A phenylalanine on a helix of the bacterial methylated-DNA--protein-cysteine methyltransferase lies at the center of the site considered here, with aliphatic residues on one side and polar residues on the other. The binder is a nanobody. Every structure and change in binding described below is computed from modelled interfaces, and none is measured.

Target sequence: MENFKYSYLQSPIGKLLLVRSRKGLKHIVFERNILRFFHETNSKQDCNELIEDNTALELIKQQLEEYFCEKRYRFKIQLDISVPPFYLKVMQEVLTIPYGKVRSYKEIADRINNPKAFRAVGSANANNTIPIIIPCHRVICHSGALGGYGGGLKIKKYLLKNEGVI

Starting nanobody: EVQLVESGGGVVQPGGSLRLSCAASGFLLYRYYNYWYRQAAGIERELIAAIIRNGDPFYVDSVKGRFTISRDNSENTMYLQMNSLRAEDTGLYYCATILGPGSGRREQYWGQGTLVTVSS

Computed backbone of the complex, before any changes:
Amino acid sequence: MENFKYSYLQSPIGKLLLVRSRKGLKHIVFERNILRFFHETNSKQDCNELIEDNTALELIKQQLEEYFCEKRYRFKIQLDISVPPFYLKVMQEVLTIPYGKVRSYKEIADRINNPKAFRAVGSANANNTIPIIIPCHRVICHSGALGGYGGGLKIKKYLLKNEGVI
Amino acid sequence: EVQLVESGGGVVQPGGSLRLSCAASGFLLYRYYNYWYRQAAGIERELIAAIIRNGDPFYVDSVKGRFTISRDNSENTMYLQMNSLRAEDTGLYYCATILGPGSGRREQYWGQGTLVTVSS
């Protein structure tokens, strides 16, 4: 049984909860979702405890700080992504979207060789456990409309503005 | 015997304040995550606040800035300070804690609830 480590990062988009395992960064949780995250984790029958450890997350926090200050355009962070296989395919394609660029839900569906699955791509993005680093904010509608975002549209707009997209 | 007992509910005018208490016996609150829920008539119970083991508080948006969860470990009691109360805050307020071994079943224990009525 592994204890996960967590720490907080204050950011221009609010307090972020960062959670890691031995394998790497496991969750980034937006402030409005932190209560439900702790409740859901505590309600599960799994054995993983969350232990506050600022040192364990310091290098990850430094990279995020650099990103928000527009001094970092790529992350060098090991990720622990535990999602269903289809969601993993989507996340892997989303990871290829460069800083300052966007792709449509349809383009992502095409890239995973499932062009009819653009709604399912949206669902996978809504279940992104490591937002910002897995840059689902860079996925928008073909029309140019923003679509949804797990942290809310204010945060999606902020991240896109930070990257010079909008 | 594991018990949670809420108190402090009552009738208050809009804009008023109330302080709810949740006294625990049979276990130590600080070893677990502790929660406040509320239930308005005809609605499912709603999680509104949590205090985790290290004392950090968390809230849903509808109460953030108006409600404060806290815990007094020496009294083994949790509190919910409710300020700027609104009619929509009317309901039955419950404290809750999930107990049990980390490797086995976790069981959620509830108090009986304390009624808060916000009316003009």

Numbering is sequential along each chain and follows no antibody scheme. The central phenylalanine, target F38, is covered by nanobody Y33, I52 and F58. Nearby, nanobody Y35, Y37 and L47 meet target H39, while R53, D61 and K64 form salt bridges with target E49, R32 and E31, respectively. All mutations are in the nanobody, and each design is built on and compared with the current lead, initially the starting sequence.

## Design 1: F58E/R106Q

F58 in CDR2 rests against target Y8, I34, L35 and F38, while R106 in CDR3 grazes target N42 and K44. The double mutation is predicted to be strongly deleterious and is dropped. No reliable pose emerges. A carboxylate in a hydrophobic patch is a likely cause, although the two mutations are not separated.

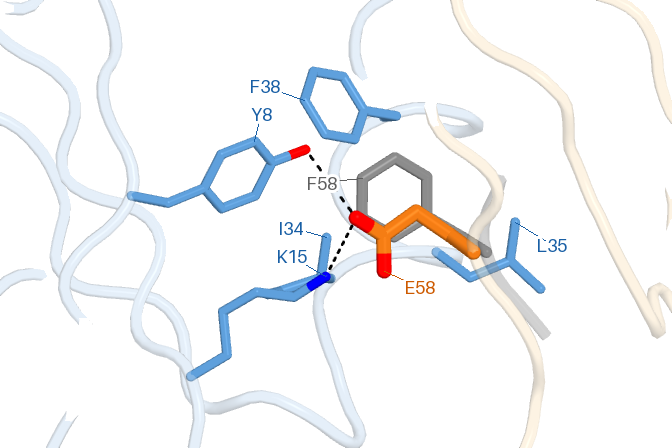
F58E is shown with the old side chain in gray, the new one in orange, and target Y8, I34, L35 and F38 in blue. Throughout, dashed lines are the polar contacts of just the one model drawn; the description keeps to bonds found in a majority of the models.

## Design 2: A50Y

A50 in CDR2, which lightly touches target L35, becomes tyrosine. The design ranks far lower than the current lead and is set aside. Its pose is uncertain, but a ring probably cannot fit where a methyl group sits.

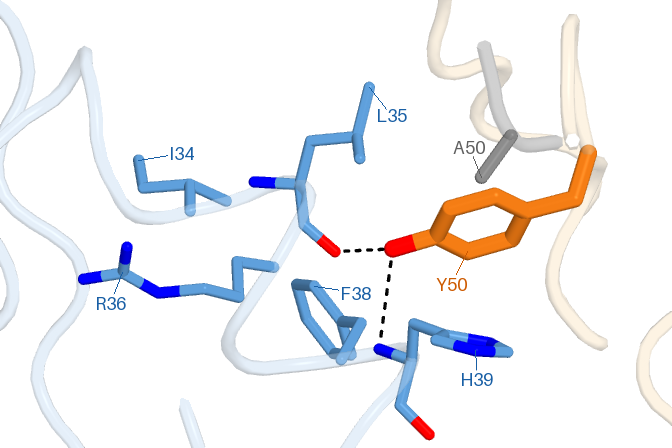
A50Y is shown with target I34, L35, F38 and H39.

## Design 3: G102D

G102 in CDR3 skims target Q45, D46 and C47. Aspartate here is predicted to be neutral and is not retained. It only brushes Q45, which suggests that the new charge finds no partner.

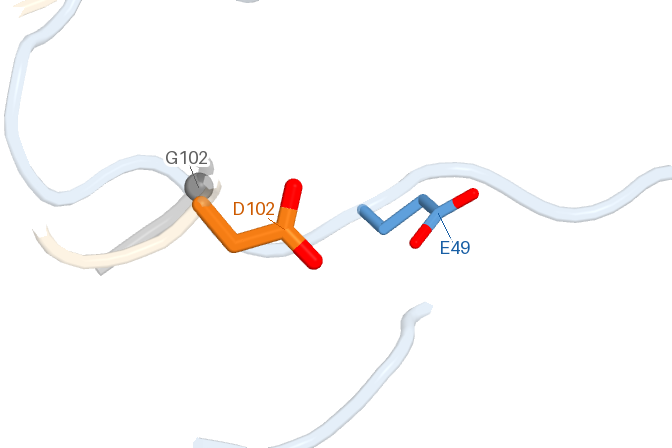
G102D is shown with target E49.

## Design 4: I52L

I52 in CDR2 lies against target F38. Its isomer leucine is far inferior by the score, so isoleucine stays. The complex cannot be modelled with confidence. Since hydrophobicity hardly changes, the fit against F38 may depend on where the side chain branches.

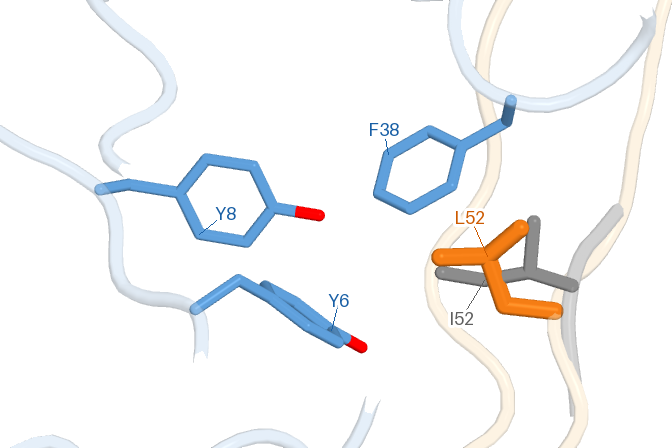
I52L is shown with target Y6, Y8 and F38.

## Design 5: D56V

D56 in CDR2 hydrogen bonds to target Y8 but sits near the like charge of target E52. Valine is predicted to destabilize the complex greatly and is rejected. There is no dependable pose, but losing the hydrogen bond plausibly costs more than relieving the repulsion gains.

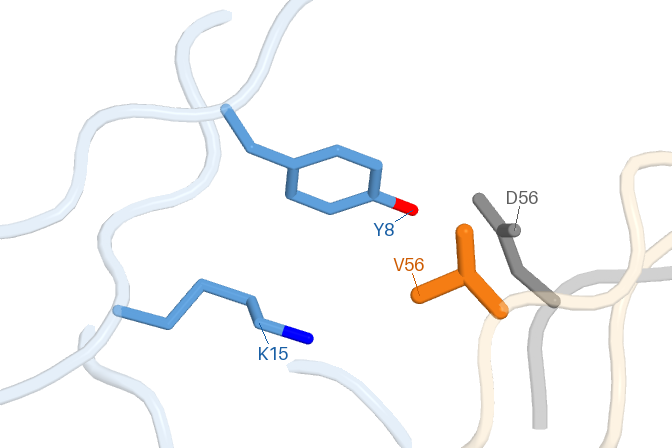
D56V is shown with target Y8 and K15.

## Design 6: Y59K

Y59 in CDR2, in marginal contact with target L35, becomes lysine. The design ranks far lower and is discarded, with its pose unresolved. So slight a contact does not explain the loss.

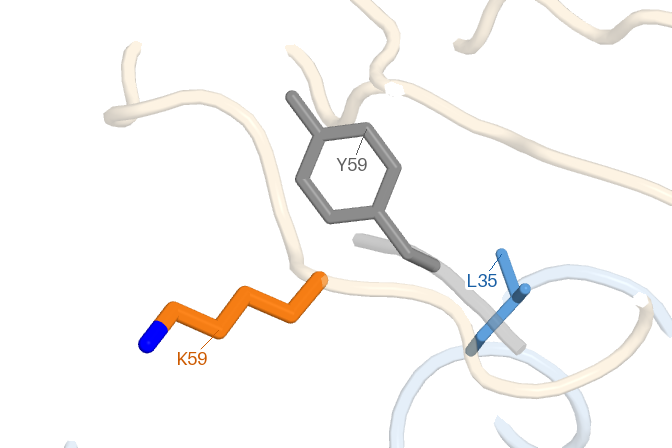
Y59K is shown with target L35.

## Design 7: S103R

S103 in CDR3 has no persistent contact with the target. Arginine is predicted to be neutral, leaving the current lead unchanged. It makes no lasting contact either and probably faces solvent.

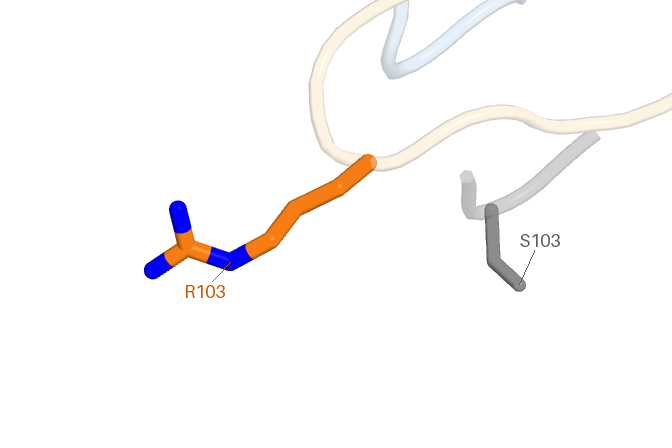
S103R is shown with the old binder laid onto the new pose and no target residue close enough to draw.

## Design 8: Y33S

Y33 in CDR1 packs against target F38 and N42. Serine is predicted to be highly deleterious and is not kept. The pose is uncertain, but serine is presumably too short to cover this face of the helix.

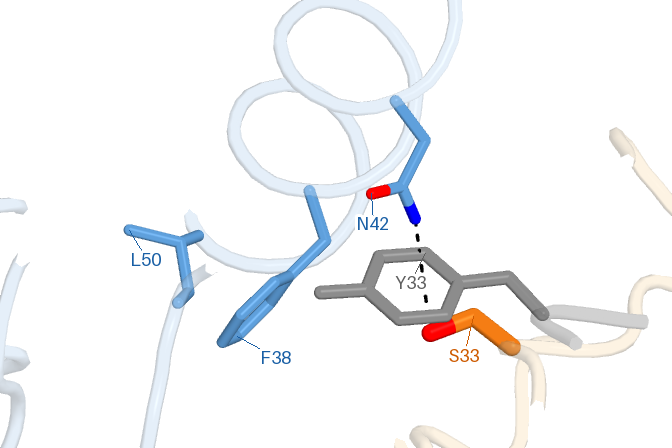
Y33S is shown with target F38, N42 and L50.

## Design 9: N54P

N54 in CDR2 hydrogen bonds to target Y6 and E52. The proline variant is far inferior by the score and is dropped. It has no trustworthy pose. Proline lacks the side-chain amide that makes these bonds, and it may also distort the loop.

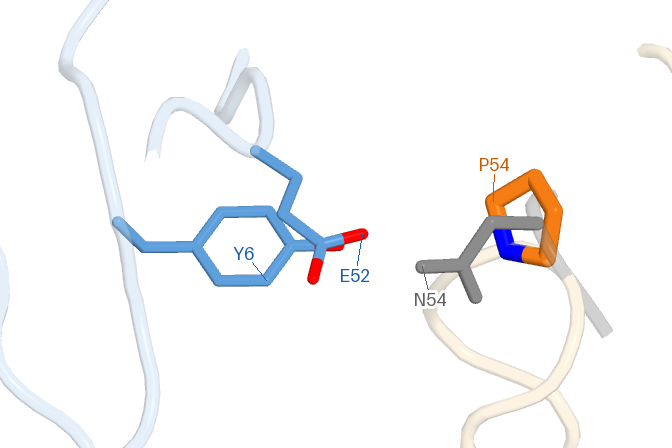
N54P is laid onto the earlier design's pose, beside target Y6 and E52.

## Design 10: A50T/N54F

Threonine replaces A50, at the edge of target L35, and phenylalanine replaces N54, the partner of target Y6 and E52. The pair is predicted to destabilize the complex severely and is rejected. No pose is well defined. Crowding at position 50, lost hydrogen bonds at position 54, or both could be responsible.

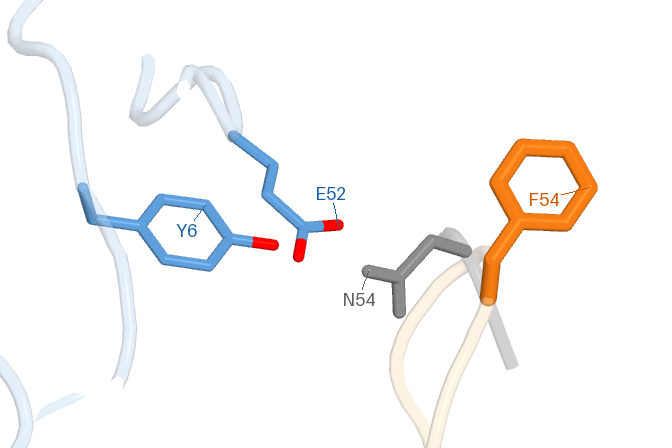
N54F is laid onto the earlier design's pose, beside target Y6 and E52.

## Design 11: Y59I

Y59, which just reaches target L35, now becomes isoleucine. The design ranks far lower, and tyrosine stays. The pose is again unreliable. Because charged and aliphatic replacements both fare poorly, the ring may support the nanobody's own structure around CDR2.

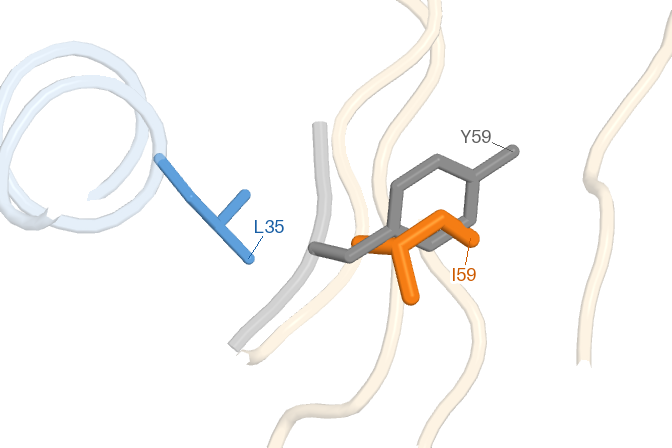
Y59I is shown with target L35.

## Design 12: Y33W

Tryptophan replaces Y33 over target F38 and N42. The mutation is predicted to be strongly deleterious and is discarded. No convincing pose results. Aromatic character alone seems insufficient, and with serine also disfavored, the site probably selects for the size and shape of tyrosine.

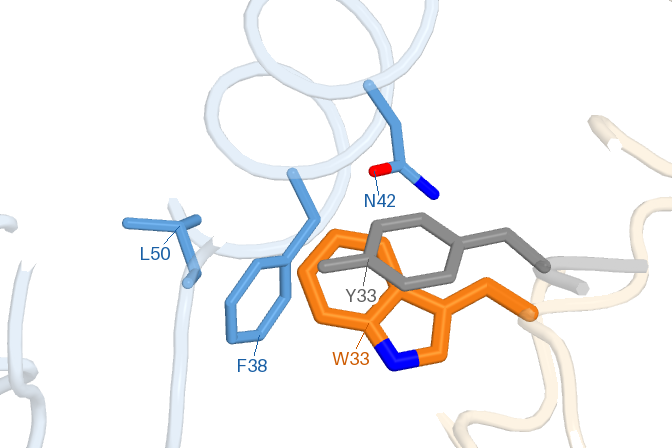
Y33W is shown with target F38, N42 and L50.

## Design 13: N54Y

N54, bonded to target Y6 and E52, becomes tyrosine. The design is far inferior by the score and is set aside. Its geometry is uncertain, but the hydroxyl likely lies too far from the backbone to stand in for the compact amide.

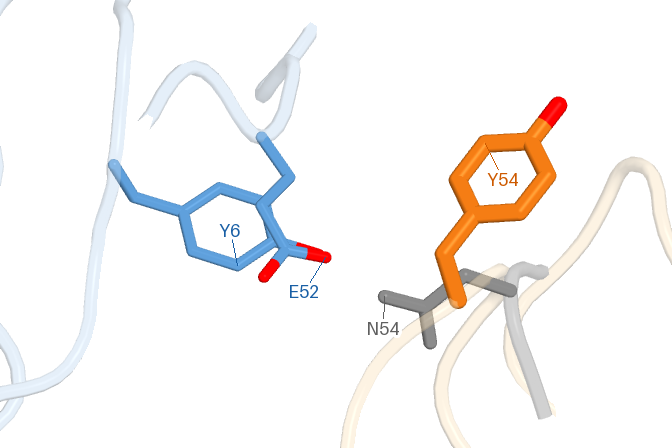
N54Y is shown with target Y6 and E52.

## Design 14: Y33M/A50M

Methionine replaces both Y33, which covers target F38 and N42, and A50, which grazes target L35. The design ranks lower and is not retained. It lacks a reliable pose, though the loss is smaller than with earlier mutations at these positions. Flexible side chains may soften a poor fit, but their separate effects are unknown.

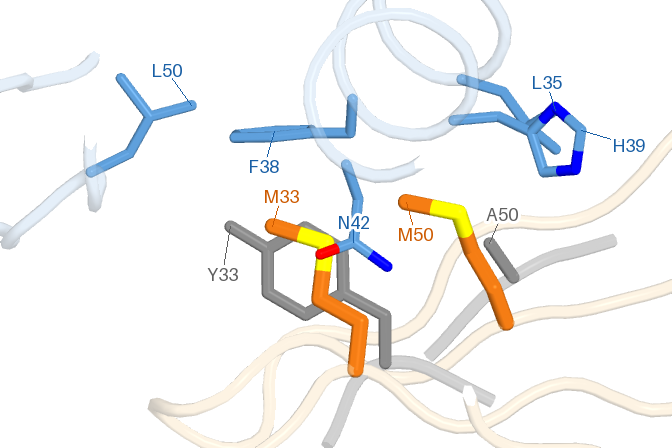
Y33M/A50M is shown with target L35, F38, H39 and N42.

## Design 15: F58A

F58, lying against target Y8, I34, L35 and F38, is shortened to alanine. The mutation is predicted to be beneficial, and this design becomes the current lead. A58 keeps the packing with I34, L35 and F38 but no longer reaches Y8. Elsewhere, nanobody D56 gains a hydrogen bond to target Y6, and nanobody Q108 gains one to target H39.

Removing the ring may let the nanobody settle more favorably against the helix. Glutamate also removes the ring, so the contrast with design 1 suggests that this patch accepts a smaller side chain provided it is nonpolar.

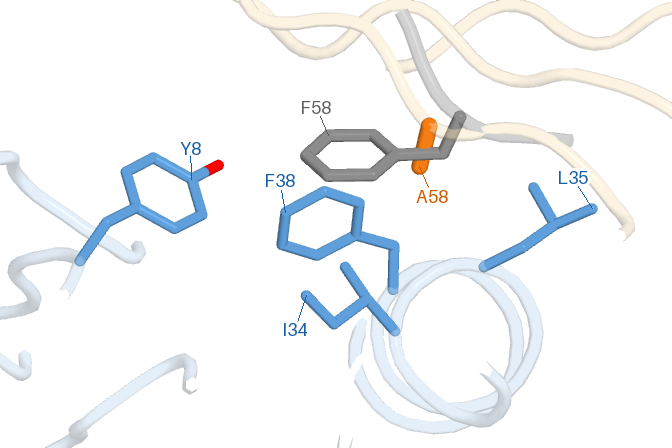
F58A is shown with target Y8, I34, L35 and F38.

## Design 16: S103P/R106K

In CDR3 of the current lead, S103 brushes target Q45, and R106 hydrogen bonds to the side chain and backbone of target N42. The double mutation is predicted to be neutral and is not carried forward. P103 has no lasting contact. K106 keeps the bond to the N42 backbone, packs against Q45 and bonds to it through its own backbone, while nanobody V60 now meets target L35. These gains may merely offset the lost bond to the N42 side chain.

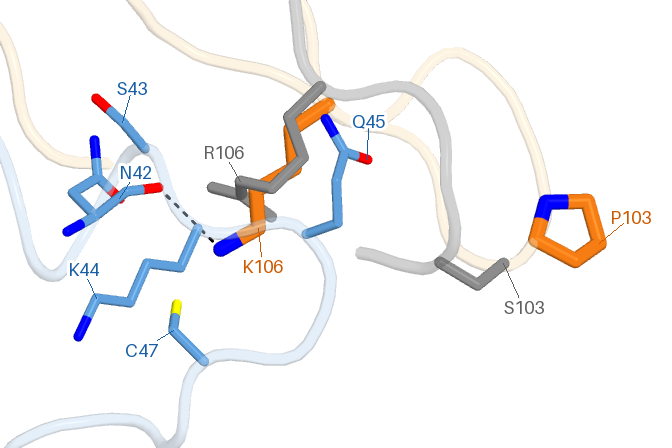
S103P/R106K is shown with target N42, S43, K44 and Q45.

## Design 17: G100R/R106K

G100 in CDR3, which has no stable target contact, becomes arginine, and R106, the partner of target N42, becomes lysine. The pair is predicted to stabilize the complex, and both mutations join F58A in the current lead. R100 hydrogen bonds to the backbone of target Q45. K106 bonds to the backbones of target N42 and K44 and engages Q45 as in design 16.

Long cationic side chains are well suited to reaching exposed backbone carbonyls. The comparison with design 16 hints at a role for R100, but neither mutation is tested alone, so the credit belongs to the pair.

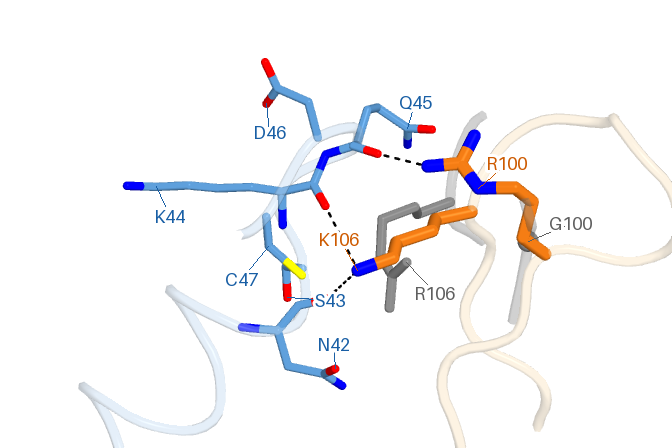
G100R/R106K is shown with target N42, K44, Q45 and D46.

## Design 18: P57T

P57 in CDR2 lies between two interface residues but has no steady contact of its own. The threonine variant is superior by the score and becomes the current lead. T57 also stays clear of the target, so contacts do not explain the gain. Releasing proline's backbone constraint may help position nanobody D56 and A58.

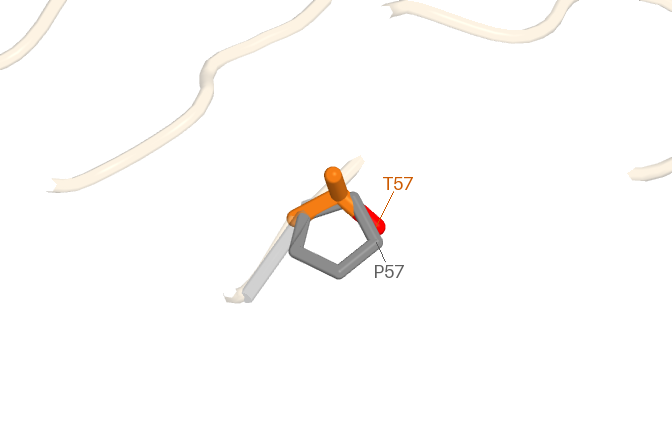
P57T is shown with no target residue close enough to draw.

## The resulting interface

Design 18, carrying P57T/F58A/G100R/R106K, is the best of the series. It ranks far higher than the start, and its interface is predicted with confidence.

Final sequence: EVQLVESGGGVVQPGGSLRLSCAASGFLLYRYYNYWYRQAAGIERELIAAIIRNGDTAYVDSVKGRFTISRDNSENTMYLQMNSLRAEDTGLYYCATILRPGSGRKEQYWGQGTLVTVSS

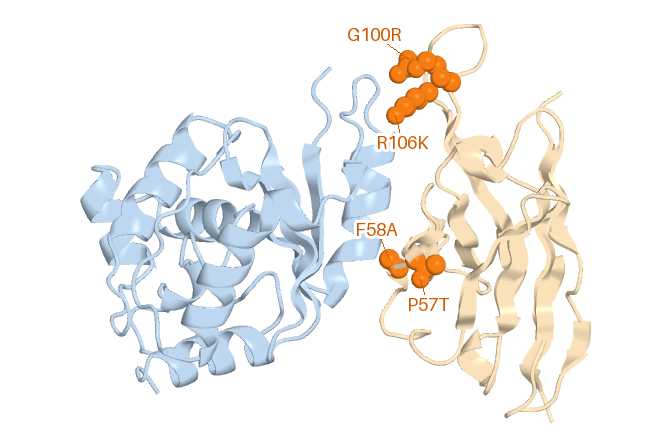
The final complex is shown with the target in pale blue, the binder in pale orange, and side chains that differ from the start as orange spheres.

The predictions favor a closely fitted surface around target F38: tyrosine at nanobody position 33, isoleucine at 52, and alanine at 50 and 58. Beside it, they favor the short polar side chains of nanobody N54 and D56 for hydrogen bonding to the strand residues Y6, Y8 and E52 of the target, with threonine preferred to proline at 57. In CDR3, they favor R100 and K106 together, reaching the target backbone from N42 to Q45.

The modelled interface also retains nanobody Y35, Y37 and L47 around target H39, nanobody I98 against target N42 and S43, and the salt bridges from nanobody R53 and K64, although no mutation tests these. The substitutions tried at 102 and 103 make little apparent difference. The predictions argue against charge at 58, added bulk at 50, reshaping 33 or 52, replacing the polar groups at 54 or 56, and removing the tyrosine at 59.